Reshaping a nanobody against a Flavobacteriales iron-sulphur-binding reductase

The target was an iron-sulphur-binding reductase from Flavobacteriales, possibly a single domain of the full protein. Its binding site lay across helical surfaces and neighbouring loops, where nonpolar side chains sat among polar and charged ones. All structures and binding effects described here were computed, and however reasonable they look, none was measured.

Target sequence: MSELIKVPTAAEFIAQGKTPEVLFWVGCSGSFDDRSKKITKAFVKLLNKAGVEFAVLGAEESCTGDPAKRAGNEFLFQMQAMMNIEVLNGYEIKKIVTACPHCFNTLKNEYPELGGNYEVIHHTSFLKDLIANGKLTISGGKFKGKKSLITILVI

Starting nanobody sequence: QVQLVETGGGLVQAGGSLRLSCAASGNTSSINREGWYRQAPGKQRELVAAILSSGTTIYADSVQGRFTISRDNAKNAVYLQMNSLTPEDTAVYFCNAFRRDSYDPNHPEDYWGQGTQVTVSS

Structure prediction before any mutation:
């Protein structure tokens, strides 16, 4: 059996008349930093194994605006956030999972003030729910202890 | 409230082209997605093409490369250019506009036109 990594886009879901169960917000670090890339790949493999119908924005994902807000540039933050909210709403996204703590905080706690209301879930909480619901089990040789997986998924 | 009116349907020979137009009126502010769906007799309505407010375009696999969706914001109009038509494209085509109020996301707005018939003869 082939264990291909599947990373469908929100656009691919809409093209098929479907909406994803959850959007995985990758973040800039998850795309370019070597440690974050490993965490991203591991998380995607777990989502594939659990049969989660997730999507990513791919090239349509942009910066949450967190750096601009931390630098005190509220105008730039709001422009960046509104662009993302526009894309997210166009795909009918309601639930977002992410491994990036800065993205998590910004999407969960800052975007609602701009009308971007999403259920935002940290990736560790999402995995915990999958295990509790039996969609993901810790067994067999390659799940050799939660510590290894938790270390990879927690920066 | 948004009202959508389709025009441009009709009868065309296989291999031909048609251009559908969808004029929107009413409160058209902040529409998130506009698109075209079609329904052939005895079949479920299916997506043909969509355009997001961001400008991203999305196509069903069956029309990719043959159909082009576009939007004219000044005219509040969305177009579907249909080339290389085949009898399998025969259907009623519906214009759709979708809006989710970010401050009230539990009441999304989904607007439909009355449809325009496209018939492709052999």
């Amino acid at each position: 059996m082939s264990e291909l990594i599947k990373v469908p886009t929100a656009a691919e879901f809409i093209a098929q008349g479907k909406t994803p169960e959850v959007l995985f917000w990758v973040g800039c670090s998850g795309s370019f930093d070597d440690r974050s890339k490993k965490i991203t790949k591991a998380f995607v493999k777990l989502l594939n194994k659990a049969g989660v119908e997730f999507a990513v924005l791919g090239a349509e994902e942009s910066c949450t605006g967190d750096p601009a807000k931390r630098a005190g540039n509220e105008f730039l933050f709001q422009m960046q956030a509104m662009m993302n909210i526009e894309v997210l709403n166009g795909y009918e996204i309601k639930k977002i999972v992410t491994a990036c703590p800065h993205c998590f905080n910004t999407l969960k706690n800052e975007y609602p003030e701009l009308g971007g209301n999403y259920e935002v879930i940290h990736h560790t909480s999402f995995l915990k729910d999958l295990i509790a619901n039996g969609k993901l089990t810790i067994s067999g040789g390659k799940f050799k202890g939660k510590k290894s997986l938790i270390t990879i998924l927690v920066i | 409230q948004v009202q959508l009116v389709e025009t441009g349907g009709g009868l065309v020979q296989a291999g031909g082209s048609l251009r559908l137009s969808c004029a929107a009126s009413g409160n058209t502010s902040s529409i998130n997605r506009e698109g075209w769906y079609r329904q052939a007799p005895g079949k479920q309505r299916e997506l043909v093409a969509a355009i997001l407010s961001s400008g991203t375009t999305i196509y069903a696999d069956s029309v990719q490369g043959r159909f082009t969706i576009s939007r004219d914001n000044a005219k509040n109009a969305v177009y579907l250019q249909m080339n290389s038509l085949t009898p399998e494209d025969t259907a009623v085509y519906f214009c759709n506009a979708f809006r989710r109020d970010s401050y009230d996301p539990n009441h999304p707005e989904d607007y439909w036109g009355q449809g325009t018939q496209v018939t492709v003869s052999s």

Residues were numbered sequentially along each chain, without an antibody numbering scheme. In the starting model, the nanobody's framework residue L47 rested on target I14 and A15, CDR2 lay beside target E60, E86 and Y91, and CDR1 and CDR3 met the stretch around target N89 and E92. Each step made two substitutions in the nanobody and was compared with the parent, the best design up to that point.

The first step combined I58Y and F98R. In CDR2, I58 had nestled against target A11, I14, A15 and Y91, while F98 in CDR3 had leaned on target E92. The variant was predicted to bind far worse and was set aside. It could not be placed reliably on the target, so its contacts were unknown. Tyrosine may have been too large for the nonpolar patch, or arginine a poor replacement for the ring.

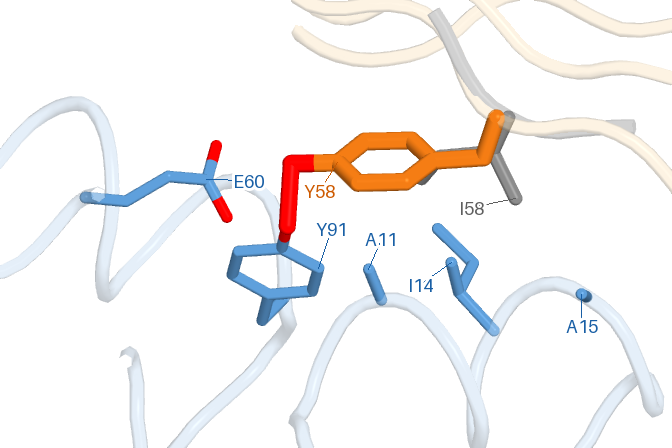
I58Y near target A11, I14, A15 and Y91, with the old side chain in gray, the new one in orange and target residues in blue. Only one of the repeated predictions is pictured each time, with dashes for its possible hydrogen bonds; the text follows the consensus of the predictions, so the two can differ.

The second step made S54V and F98Y. The CDR2 residue S54 had only grazed target E60, E86 and V87, and F98 lay against E92. This pair came out ahead in the prediction and became the parent. V54 settled against target V87, and Y98 kept the ring contact with E92. The added nonpolar contact on the helix plausibly helped, even though nanobody S102 lost hydrogen bonds to target N89 and N117, and Y103 left target G115.

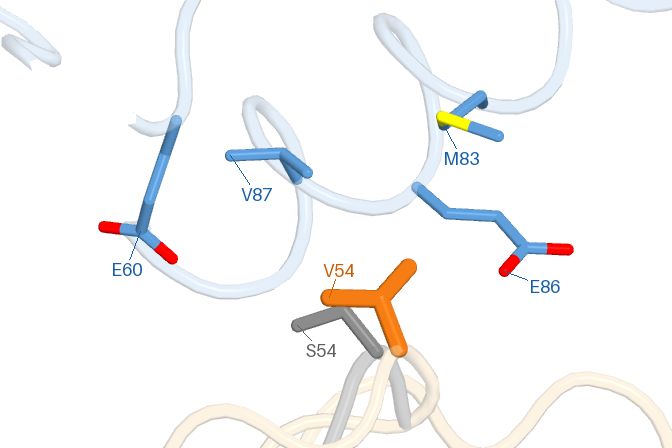
S54V beside target E60, M83, E86 and V87.

The third step tried T56V and R100K. T56 in CDR2 had hydrogen-bonded to target E60, and R100 in CDR3 had lain against target N89 while bonding to the backbone of I93. The combination was predicted to be severely damaging, and the parent was retained. V56 still touched E60 and K100 still touched N89, but both hydrogen bonds were gone. Valine resembles threonine in shape but lacks its hydroxyl, so it may have covered the carboxylate without offering it a partner.

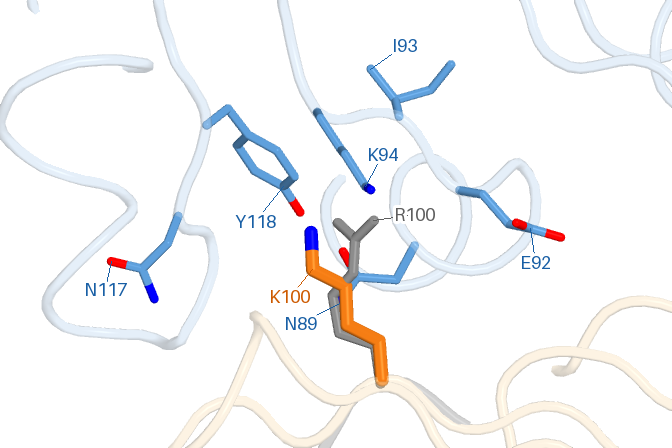
R100K among target N89, E92, I93 and K94.

The fourth step paired R100Q with P108D, both in CDR3. R100 touched target N89 and the I93 backbone, whereas P108 had no lasting contact. The design was predicted to bind better, and both substitutions were carried forward. Q100 stayed against N89 and hydrogen-bonded to target K94, and D108 formed a salt bridge with the same lysine, despite lying near the like-charged E92. Backbone hydrogen bonds also formed from nanobody S102 to target N117 and from P105 to K94. Removing a positive charge and adding a negative one probably made the loop a better partner for that lysine.

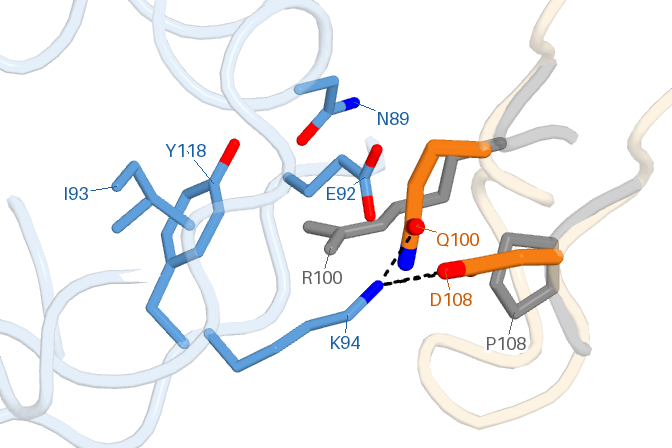
R100Q and P108D near target N89, E92, I93 and K94.

The fifth step introduced R33G and S53A. R33 in CDR1 had made a salt bridge with target E92 and a hydrogen bond to the G90 backbone, and S53 in CDR2 had bonded to target E86. The variant fell far behind in the prediction and was dropped. No dependable binding arrangement emerged. Neither new side chain could replace those polar interactions, which may explain the loss, although the share of each was unknown.

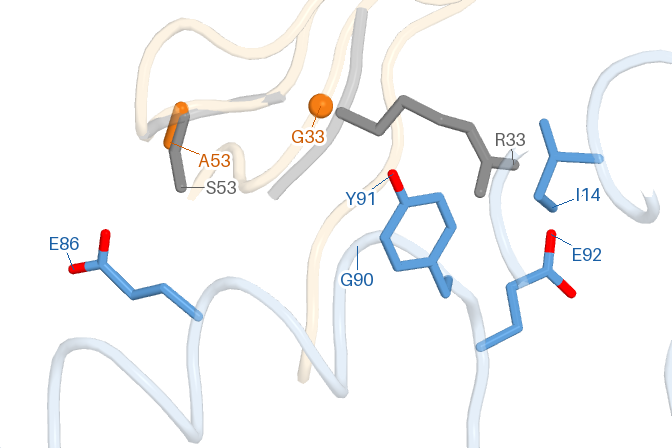
R33G and S53A, drawn on the parent's pose, with target E86, G90 and E92.

The sixth step made S53G and Y98G, replacing the serine bonded to target E86 and the ring resting on target E92. Predicted binding was much worse, so the parent stood. The model again gave no trustworthy complex. Glycine removed both side chains and may also have loosened the loops that carried them.

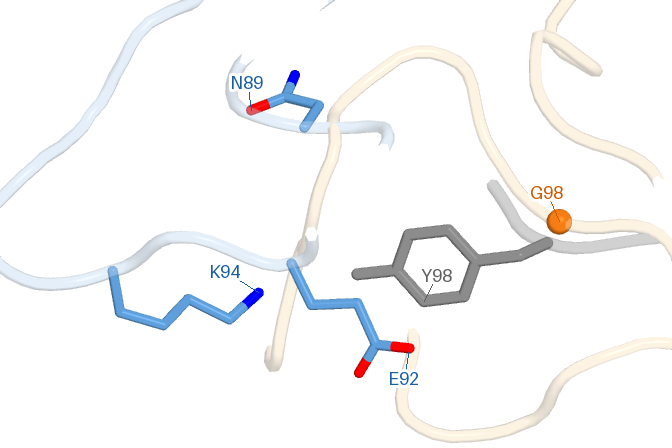
Y98G, drawn on the parent's pose, with target N89, E92 and K94.

The seventh step combined Y59K and D108Q. Y59 in CDR2 had merely brushed target A15, while D108 paired with target K94 and sat close to E92. The substitutions were predicted to be damaging and were not kept. K59 remained marginal to the interface. Q108 made a neutral hydrogen bond to K94 in place of the salt bridge, and the backbone bond from nanobody P105 to K94 disappeared. This suggested that attraction to the lysine was worth more than relief from the nearby glutamate, though an effect of K59 could not be excluded.

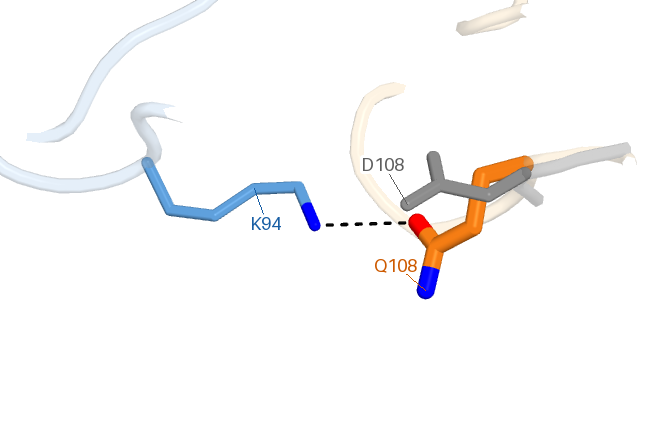
D108Q beside target K94.

The eighth step tested T56W and P105Q. T56 bonded to target E60, and P105 in CDR3 rested on target N117 with its backbone bonded to K94. The variant was predicted to bind far worse and was discarded. Its position on the target was too uncertain to assign contacts. Tryptophan may have crowded a place that suited a small hydroxyl residue, and losing proline may have relaxed the CDR3 loop.

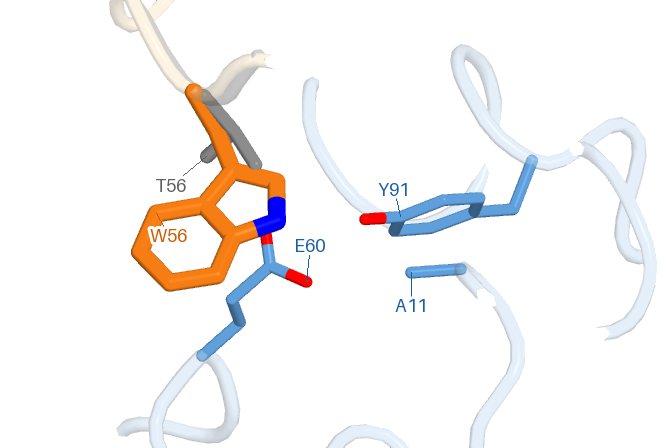
T56W, drawn on the parent's pose, with target A11, E60 and Y91.

The ninth step made V54H and Q100Y. V54 lay against target E86 and V87, and Q100 touched target N89 and hydrogen-bonded to K94. In the prediction the pair came out behind, leaving the parent unchanged. H54 kept the helix contacts and added a hydrogen bond to target E60, and nanobody S102 gained one to the target G115 backbone. Y100 lay against N89 and K94 but did not bond to the lysine. The contacts did not clearly explain the result, although the glutamine's bond may have been worth more than the new ones.

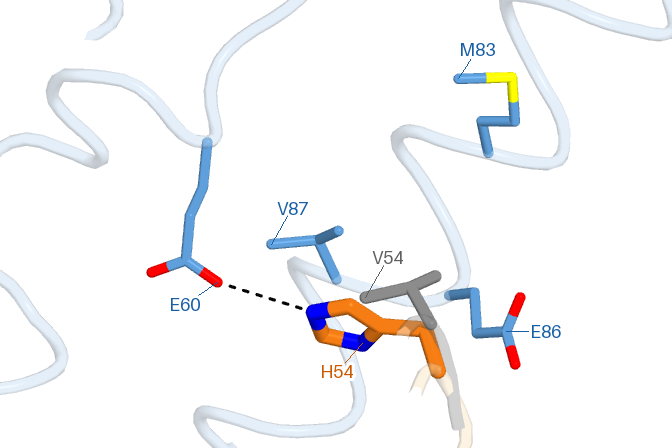
V54H beside target E60, M83, E86 and V87.

The tenth step paired N32S with Y98E. N32 in CDR1 had rested on target N89, and Y98 on target E92. These changes were predicted to be strongly damaging and went no further. No convincing placement was found. Glutamate would have brought a negative charge up to E92 in place of a ring, while the shorter serine may have fallen away from N89.

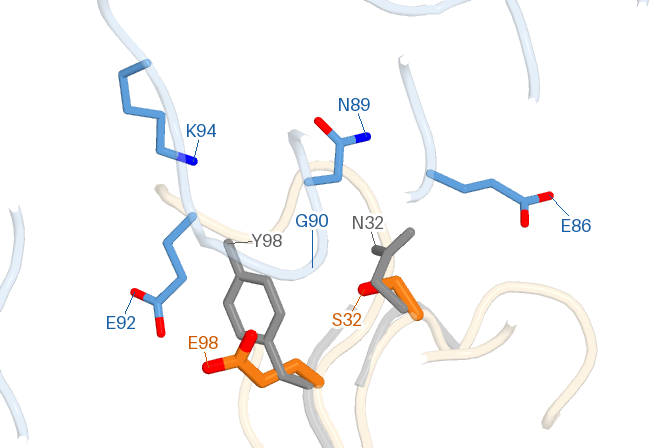
Y98E and N32S, drawn on the parent's pose, with target N89, E92 and K94.

The eleventh step introduced S29L in CDR1 and N106Y in CDR3. Neither original residue had touched the target consistently. The pair was predicted to be advantageous, and this design became the parent. L29 still made no lasting contact, but Y106 lay against target K94 and hydrogen-bonded to E119. Elsewhere, nanobody R33 reached target I14, Y98 bonded to K94, and Q100 bonded to N89. Tyrosine was the likelier contributor, since its ring can cover a lysine's hydrocarbon chain while its hydroxyl meets a carboxylate.

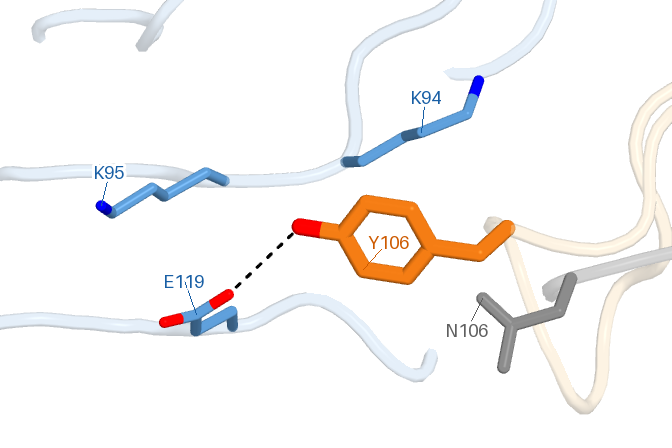
N106Y near target K94, K95 and E119.

The twelfth step tried S102P and D110H, both in CDR3. S102 touched target G115 and bonded through its backbone to N117, while D110 had no regular partner. The substitutions were predicted to be tolerated, with binding about the same, and the parent was kept. P102 preserved both interactions, suggesting that the serine hydroxyl mattered little. H110 hydrogen-bonded to target E92 and nanobody V54 reached target M83, but these additions brought no evident net gain.

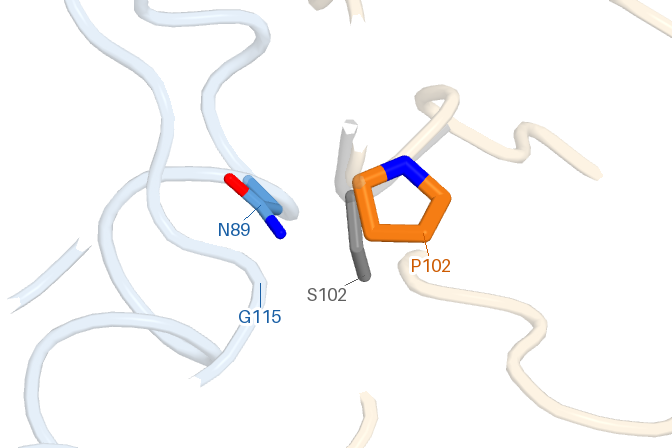
S102P beside target N89 and G115.

The thirteenth step combined L52Y and Y103L. L52 in CDR2 had fitted against target G90 and Y91, whereas Y103 in CDR3 only skimmed target N117. The design came out far behind in the prediction and was rejected. It had no well-defined binding position. A residue lying against glycine is close to the target's backbone, so tyrosine may have lacked room, although Y103 could also have helped shape its own loop.

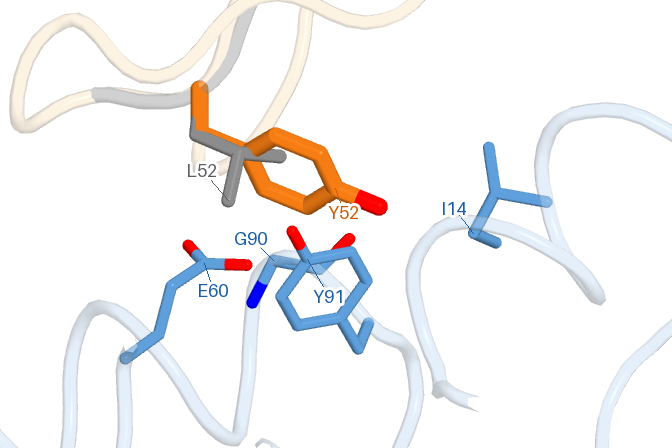
L52Y, drawn on the parent's pose, with target I14, E60, G90 and Y91.

The fourteenth step made S102F and Y106N. S102 contacted target G115 and N117, and Y106 engaged target K94 and E119. This variant was predicted to bind worse and was not adopted. F102 kept the old contacts and added target L114, but N106 did not hold on to the target. Nanobody R33 lost target I14, and Q100 lost its bonds to N89 and the I93 backbone. The reversal of several gains from the eleventh step supported a role for Y106, without isolating it from S102F.

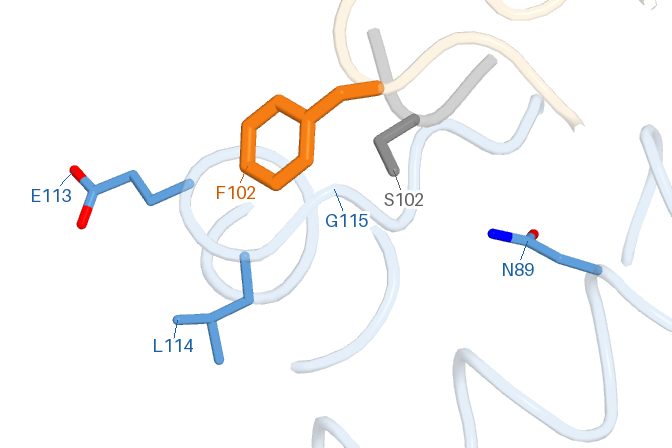
S102F near target N89, E113, L114 and G115.

The fifteenth step paired Y98R with P105A. Y98 rested on target E92 and bonded to K94, and P105 touched target N117 with its backbone bonded to K94. The prediction put the variant behind the parent, which was retained. R98 formed a salt bridge with E92 and A105 still touched N117, but neither bonded to K94, and nanobody Q100 lost its bond to the I93 backbone. The new charge pair apparently did not repay the disruption around the lysine. Because arginine here still allowed a defined complex, I58Y may have contributed to the loss in the first step, though the parents differed.

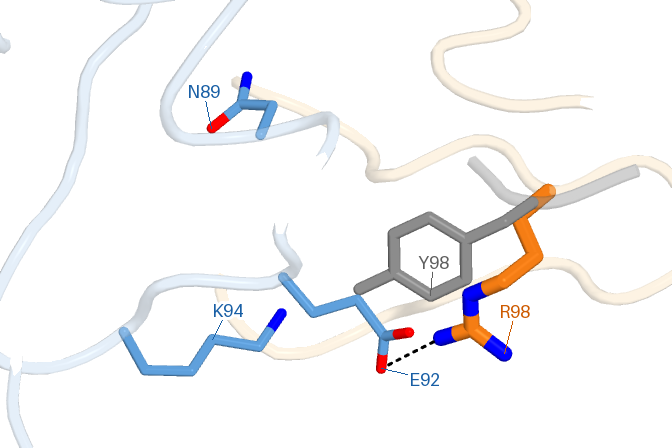
Y98R beside target N89, E92 and K94.

The best design overall was the one from the eleventh step, carrying S29L, S54V, F98Y, R100Q, N106Y and P108D. It was predicted to bind far better than the starting nanobody, with a confidently modelled interface.

Final nanobody sequence: QVQLVETGGGLVQAGGSLRLSCAASGNTLSINREGWYRQAPGKQRELVAAILSVGTTIYADSVQGRFTISRDNAKNAVYLQMNSLTPEDTAVYFCNAYRQDSYDPYHDEDYWGQGTQVTVSS

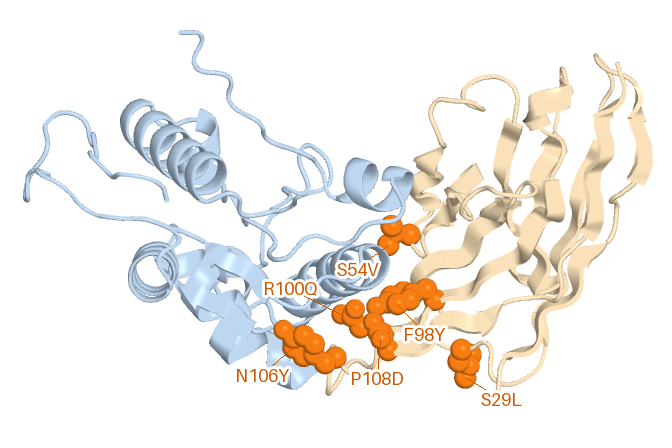
The whole final complex, with the target in pale blue, the nanobody in pale orange and the side chains that differ from the start as orange spheres.

On the target's helical surfaces, the predictions favored aliphatic side chains: nanobody L47 and I58 on target I14 and A15, L52 on G90 and Y91, and V54 on V87. They favored small hydroxyl residues, S53 and T56, opposite target E86 and E60, with N32 against N89 and R33 pairing with E92. Around target K94 they favored a tyrosine at nanobody position 98, a neutral amide at 100, proline at 105, a tyrosine reaching E119 at 106 and an acid at 108. Position 102 appeared more permissive.

The predictions disfavored variants with bulky rings at nanobody positions 52, 56 or 58, variants lacking the hydrogen-bonding groups at 33, 53 or 56, and those replacing the ring at 98 with glycine or a charged residue. Since substitutions always came in pairs, each preference remained an inference. Overall, the predictions favored extending CDR3's hold around target K94 while preserving the close fit of CDR1 and CDR2.